# Side-chain changes in a minibinder for a CopG-family protein

A tyrosine on a helix near the target's C terminus stands out in this binding site, where two helices of the starting binder meet around its ring. The target is a ribbon-helix-helix protein of the CopG family from Alphaproteobacteria, and the binder is a helical minibinder of 71 residues. Every structure and outcome described here is computed, and no binding has been measured.

Target sequence: MSKDRLSVYLDRDIMQALASYADRRGQSRSLVAEAAIASFLSPDGDERREAAMAKRIDRLDRKMARIERDVGISVEMIAQFVRFWLTSTPPPPETERAALRRLGNDRYDAFIEALGRRLANGPKIREEIREDVTPLSE

Starting binder sequence: DDDDDDDFDAFRREFRNTKKNVARFLSFPSDDDGRAFLRGLSRLELINFFVYVVMNAYDPDLREKFLRALS

Predicted structure:
């Protein structure tokens, strides 16, 4: 049975992956390449690629759901902190309220400005917390 | 999609709306209407609202109405 020759240029990363796979299995690069092309051209190749994409989309959907849950929990935690703060902090006497009202508006504006500067540099709080907790492997 | 992900400008737009949301909240005579109004705010609008309330906690009308809405 004769063999025909194909010459192609591959991205360097793809060539390296092909070489590494072939070396690990004790197979020639030509054998591995032919098997890969045969697998891609097989009758169920389109179905396999579609299934792989669906799995990736499902993984993204799960990540989005976890993010939404974490944001919801964060909002509830902030609400509970505000409730605690308000119940622990008495209002000032009537004679001081006009001055403190102006101060409160100034503090709000300053807080928004400071937060805006922090966000312009990207989320920092996770980077500033020491990485002493190892992420779970999957 | 770098140009579409300017979270800083989105946050600043919500800042301008927060004082209007607080005024609207205070305008409701019913605690149930105030609570329903807060439930209708987006998460970002709520966070900005909470920050405003903390920074302006000296106002007993805002403080008491907000605490009743959370109860």
């Amino acid at each position: 049975m004769s063999k025909d020759r194909l010459s192609v240029y591959l991205d360097r990363d793809i060539m390296q992956a092909l070489a590494s796979y072939a070396d690990r299995r004790g197979q020639s690069r030509s054998l591995v390449a032919e098997a890969a092309i045969a697998s891609f051209l097989s009758p169920d190749g389109d179905e396999r690629r579609e299934a792989a994409m669906a799995k990736r989309i499902d993984r993204l959907d799960r990540k989005m759901a976890r993010i939404e849950r974490d944001v919801g929990i964060s909002v509830e935690m902030i609400a509970q902190f505000v409730r605690f703060w308000l119940t622990s902090t008495p209002p000032p006497p009537e004679t001081e309220r006009a001055a403190l009202r102006r101060l409160g508006n100034d503090r709000y504006d300053a807080f928004i400005e400071a937060l805006g500067r922090r966000l312009a540099n990207g989320p920092k709080i996770r980077e500033e917390i020491r990485e002493d907790v190892t992420p779970l492997s999957e | 999609d770098d140009d579409d992900d300017d979270d800083f400008d989105a946050f600043r737009r919500e800042f301008r709306n927060t004082k209007k949301n607080v005024a609207r909240f205070l305008s409701f005579p019913s605690d149930d209407d105030g609570r329903a109004f807060l439930r209708g705010l987006s998460r970002l609008e709520l966070i900005n609202f909470f920050v405003y309330v903390v920074m302006n906690a000296y106002d007993p009308d805002l403080r008491e109405k907000f605490l009743r809405a959370l109860s």

The tyrosine is target Y108. Binder helix 1 lies along the target from Y108 to L119, helix 3 spans the site from V71 to F111, and helix 4 covers R83 to R97. Each variant changes the binder and is compared with the best design so far.

## S71D

Binder S71, the last residue of the chain, has no lasting contact with the target. Its replacement with aspartate is predicted to be neutral and is not kept. The new side chain only grazes target R83, and a charge on a mobile terminus probably contributes little.

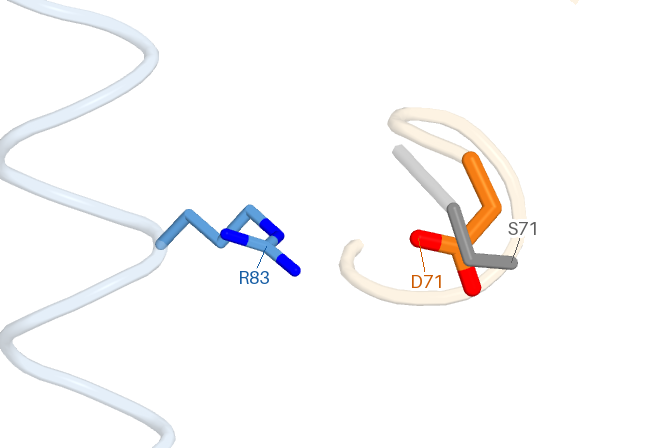
S71D and target R83, with the old side chain in gray, the new one in orange and target residues in blue. The close-ups each come from a single predicted structure, whose polar contacts are dashed; only those that persist from model to model count as bonds in the text.

## R43V+N48S

In binder helix 3, R43 lies against target V71 and V75 and forms a salt bridge with E68, while N48 just reaches target Y108. The pair is predicted to be beneficial and becomes the best design so far. V43 gives up the salt bridge but still touches target V71, and S48 hydrogen-bonds to Y108. Valine may suit the nonpolar patch, and the shorter serine may meet the tyrosine at a better distance, although their contributions cannot be separated.

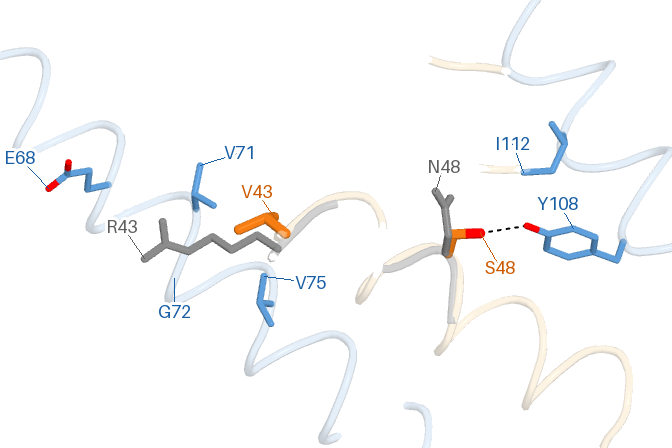
R43V+N48S with target E68, V71, V75 and Y108.

## Y52V+R63Y

Binder Y52 rests against target Y108 and hydrogen-bonds to N105. Binder R63 hydrogen-bonds to the backbone of target L86 and T89 and touches L86 and P91. This variant is predicted to be strongly deleterious and is discarded, with no reliable binding arrangement emerging. Valine cannot form the side-chain hydrogen bond, and tyrosine lacks arginine's multiple donors, so either loss could be responsible.

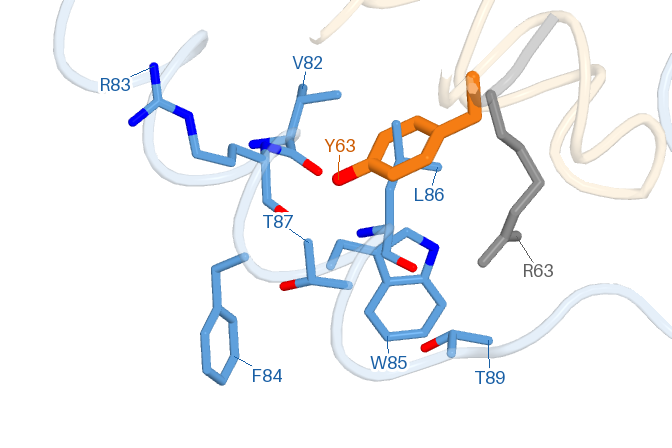
R63Y, superimposed on the earlier design's pose, with target L86, T87 and T89.

## N56Q

Binder N56 touches target G104 and hydrogen-bonds to the backbone of N105. Lengthening it to glutamine is predicted to be neutral, so asparagine stays. Q56 reaches the backbone of target R101, lies against R101 and G104, and hydrogen-bonds to N105. The additional contacts may be offset by the cost of ordering a longer side chain.

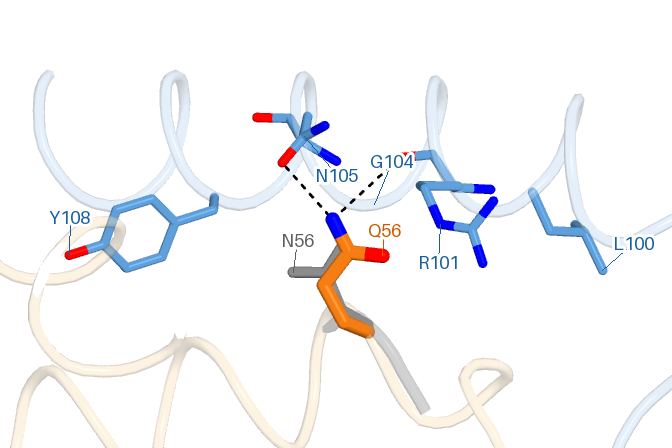
N56Q with target R101, G104 and N105.

## Y58F+R63L

Y58, in the loop after binder helix 3, touches target P92, L100 and R101 and hydrogen-bonds to R101. Binder R63 holds the target backbone at L86 and T89. Together the changes are predicted to be strongly deleterious and are dropped. The binder cannot be placed with certainty. Both substitutions remove hydrogen-bonding groups, but replacement of R63 is shared with Y52V+R63Y, which suggests that the arginine matters without isolating it.

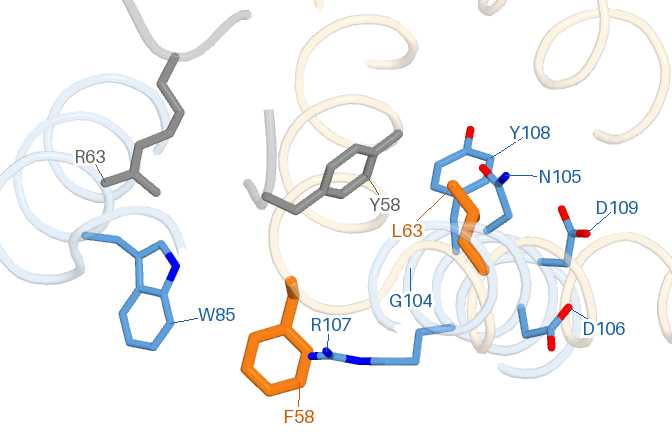
Y58F+R63L, superimposed on the earlier design's pose, with target W85 and G104 to D109.

## T18L+P60A

T18 in binder helix 1 touches and hydrogen-bonds to target Y108, and P60 in helix 4 lies against target R97. The prediction is deleterious, and neither change is retained. The modelled placement is too uncertain to assign new contacts. Loss of the threonine hydroxyl is one plausible cause, and loss of proline's rigidity at the start of a helix is another.

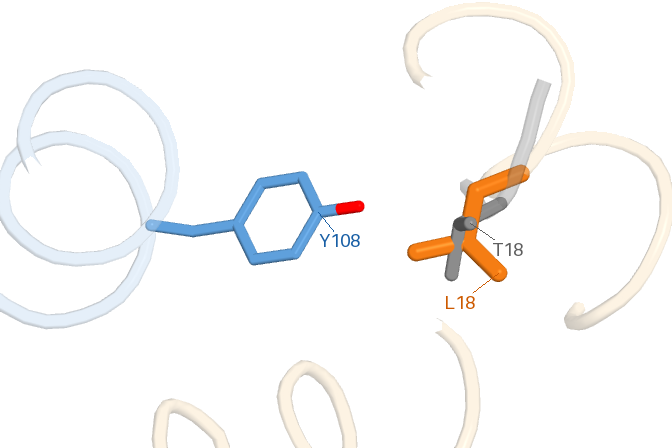
T18L with target Y108.

## T18F+L67Y

Here binder T18, the partner of target Y108, changes along with L67, which sits among target R83, L86 and T87. This pair is predicted to be deleterious and is set aside. F18 only brushes Y108, and Y67 retains just R83. Binder F15 also loses a backbone hydrogen bond to Y108, and F66 loses target L86. The rings may fit poorly where smaller side chains sat closely.

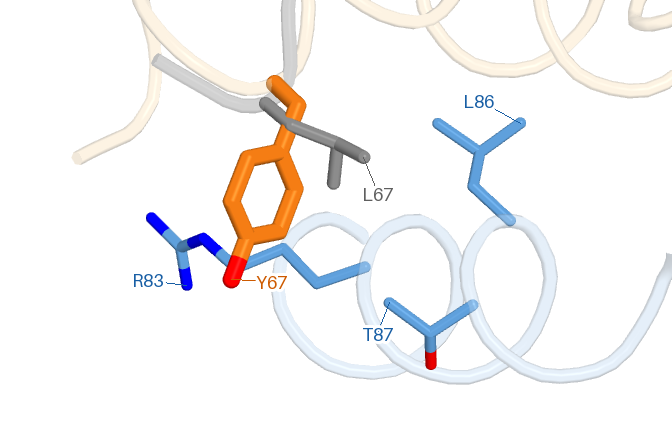
L67Y with target R83, L86 and T87.

## F11L+V54G

Binder F11 covers target L115 and L119, while V54 touches target V82 and W85. Shrinking both is predicted to be neutral, leaving the best design so far unchanged. L11 makes only marginal contact with target G116 and L119. G54 forms a backbone hydrogen bond to W85, and binder V53 picks up V82, which may compensate for the lost nonpolar surface.

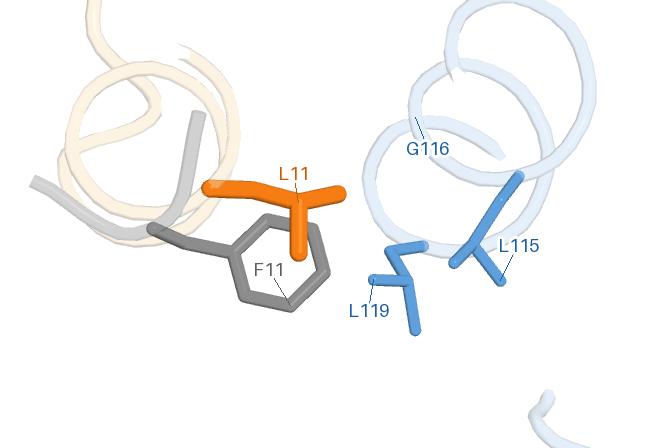
F11L with target L115, G116 and L119.

## Y58A

Binder Y58 spans target P92, L100 and R101, with a hydrogen bond to R101. Cutting it back to alanine is predicted to be beneficial, and the change is carried forward. A58 still touches P92 and L100 but loses R101, and two backbone hydrogen bonds elsewhere disappear. The contacts alone do not explain the gain, though the ring may have crowded this part of the target.

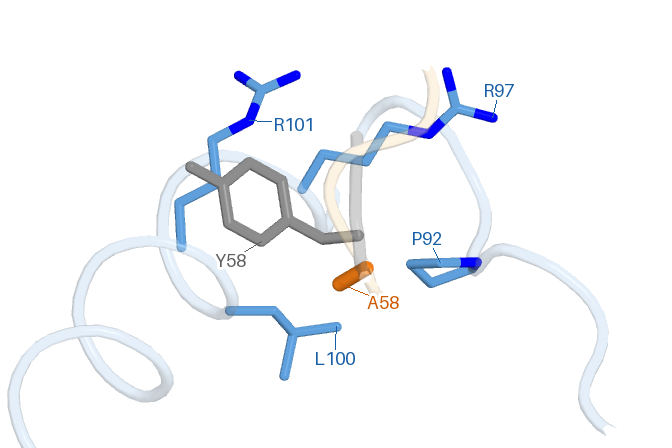
Y58A with target P92, L100 and R101.

## D59K

In the current design, binder D59 forms a salt bridge with target R101. Reversing its charge is predicted to be strongly deleterious, and aspartate is retained. K59 still touches R101, but the salt bridge is gone, and a new one between binder R12 and target E113 does not make up for it. The likely cause is that an attractive charge pair has become a repulsive one.

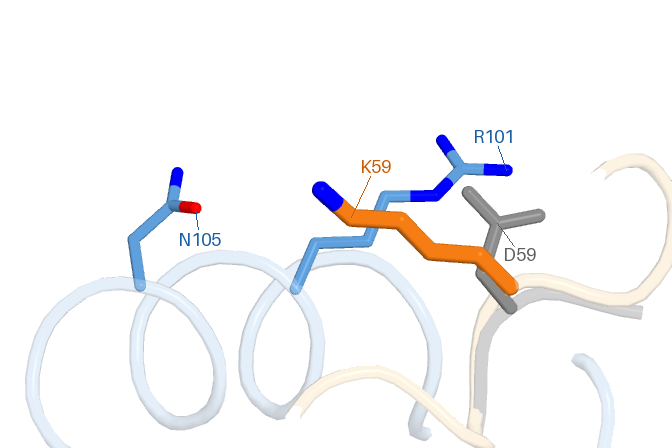
D59K with target R101 and N105.

## F50I+A58F

Binder F50 lies against target I78 and A79, and A58 against target P92 and L100. The combination is predicted to be strongly deleterious and is rejected. I50 shifts to A79 and V82, while binder I47 loses target I78 and F66 loses V82. F58 reaches the same residues as alanine. Poorer coverage of the nonpolar helix face and renewed crowding in the loop are both plausible explanations.

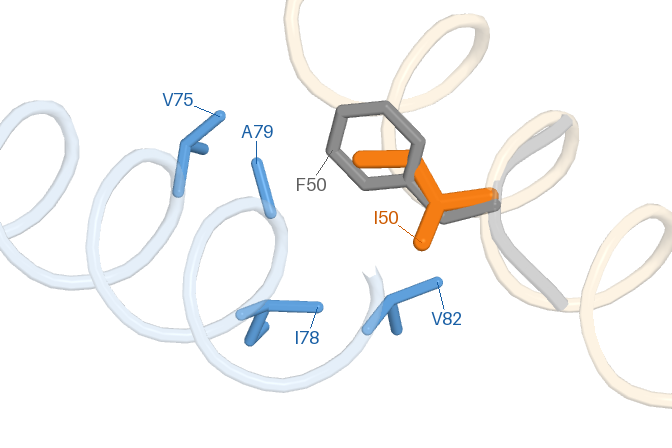
F50I with target V75, I78, A79 and V82.

## S48N+L67A

Binder S48 hydrogen-bonds to target Y108, and L67 contacts target R83, L86 and T87. Changing both is predicted to be deleterious, so both original residues remain. N48 loses the hydrogen bond, and A67 scarcely reaches R83 and T87. Binder I47 also parts from target V75 and I78. Either change could have loosened the fit.

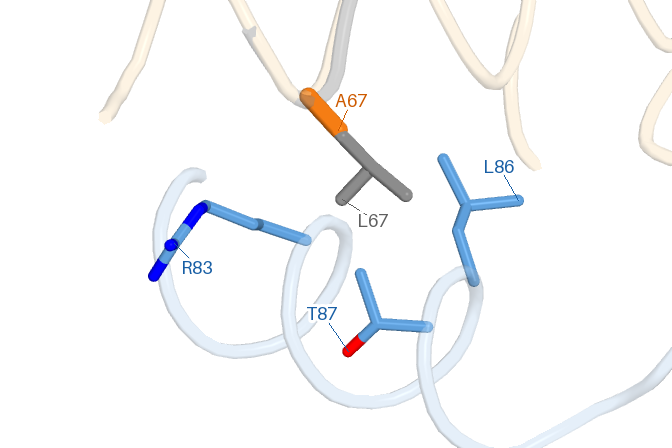
L67A with target R83, L86 and T87.

## F11L+P60V

Binder F11 rests on target L115 and L119, and P60 on target R97. This variant is predicted to be neutral and is not adopted. L11 has no persistent contact, but binder F15 takes over L115, and V60 touches both target P91 and R97. A neighbouring ring may thus cover for F11, and proline appears dispensable at binder position 60.

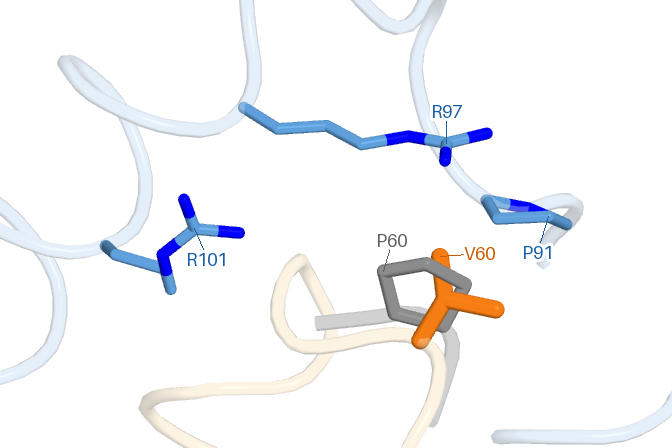
P60V with target P91, R97 and R101.

## V54A+N56Q

Binder V54 now touches target V82, while N56 touches G104 and hydrogen-bonds to its backbone. The two changes are predicted to be beneficial, giving a new best design so far. A54 keeps V82 and adds a backbone hydrogen bond to target W85, and Q56 reaches the backbone of R101. Binder R12 also pairs with target E113. Since N56Q alone was neutral in an earlier design, the gain may come from alanine letting the helix sit closer, or from the combination.

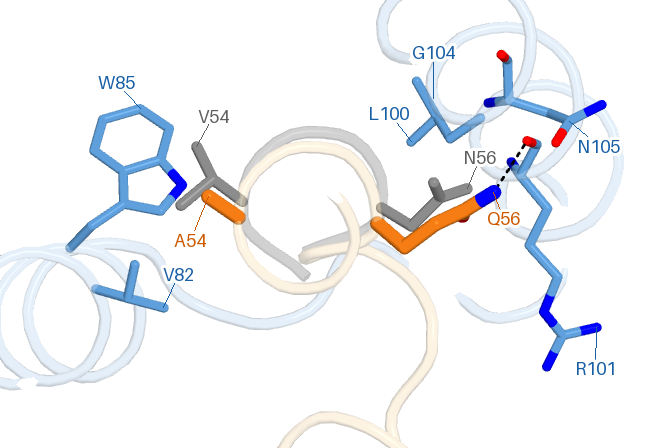
V54A+N56Q with target V82, W85, R101 and G104.

## A54G+L67I

Binder A54 contacts target V82 and hydrogen-bonds through its backbone to W85, and L67 meets target R83, L86 and T87. The predicted effect is neutral, and the variant is not kept. G54 preserves the hydrogen bond but loses V82. I67 keeps L86 and T87, while binder F66 picks up R83. A similarly sized aliphatic side chain seems sufficient at position 67.

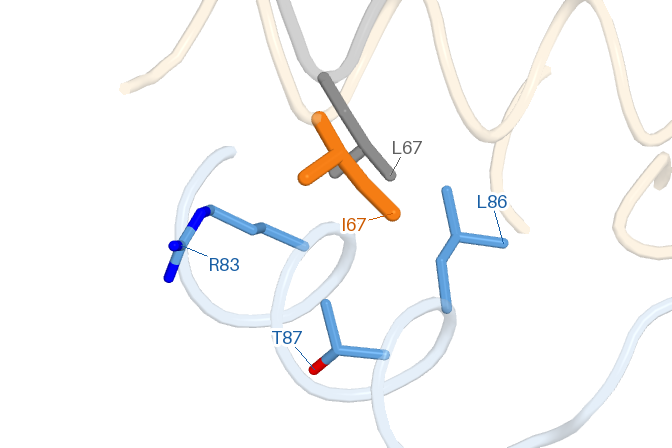
L67I with target R83, L86 and T87.

## D7P+M55F

Binder D7 makes no stable contact with the target, whereas M55 lies against target R107, Y108 and F111. The pair is predicted to be beneficial and is carried forward. P7 stays clear of the target, and F55 keeps methionine's partners and adds G104. Its ring plausibly fills the space beside the target's aromatic residues better, although an effect of proline on the start of helix 1 cannot be excluded.

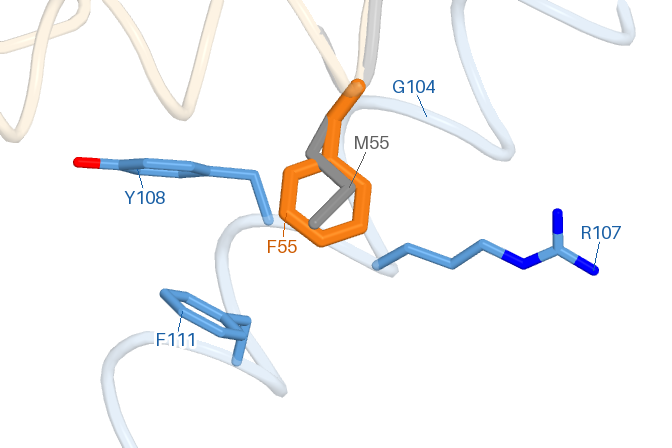
M55F with target G104, R107, Y108 and F111.

## A69V

A69 in binder helix 4 has no consistent target partner. Valine here is predicted to be neutral, and alanine stays. V69 also lacks any steady contact, so the extra bulk probably has nothing to act on.

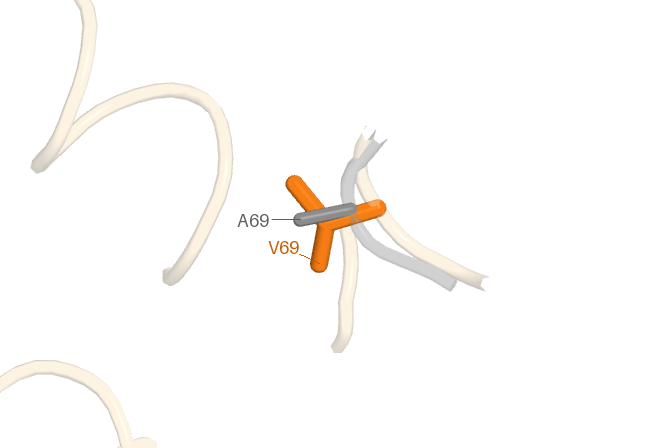
A69V, with no target residue near enough to be drawn.

## The final design and what the site favors

The best design overall carries D7P+R43V+N48S+V54A+M55F+N56Q+Y58A. It is predicted to be a large improvement on the starting binder, with a confidently modelled interface.

Final binder sequence: DDDDDDPFDAFRREFRNTKKNVARFLSFPSDDDGRAFLRGLSVLELISFFVYVAFQAADPDLREKFLRALS

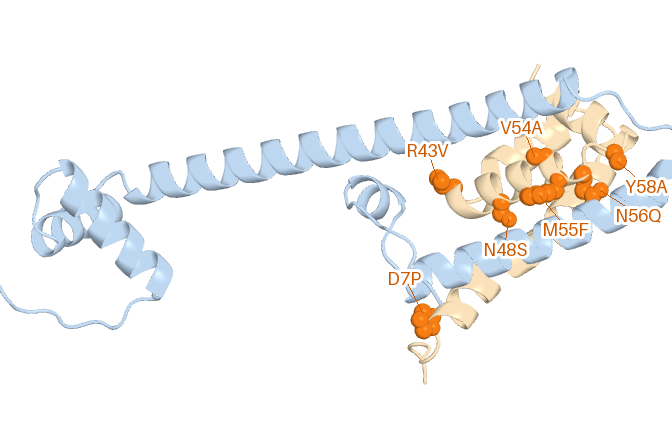
The final complex, with the target in pale blue, the binder in pale orange and side chains that differ from the start as orange spheres.

The predictions favor a nonpolar interface with carefully placed polar groups. Target Y108 is surrounded by hydrogen bonds from binder T18 and S48 and by the hydrophobic side chains of V51, Y52 and F55. Binder V43, I47 and F50 cover target V71 to A79, while F66 and a medium-sized aliphatic residue at 67 cover V82 to T87. Small side chains are favored at binder 54, beside target W85, and at 58, beside P92 and L100. Binder 59 suits an acid facing target R101, and 63 appears to need arginine's hydrogen bonds to the backbone of L86 and T89.

The clearest things to avoid, each supported by a single change, are a positive charge at binder 59 and a tyrosine at 58. Evidence from paired changes also argues against replacing T18, F50, Y52 or R63, restoring asparagine at 48, or putting alanine or tyrosine at 67. Binder positions 11, 60, 69 and 71 appear more tolerant, though none shows a predicted gain.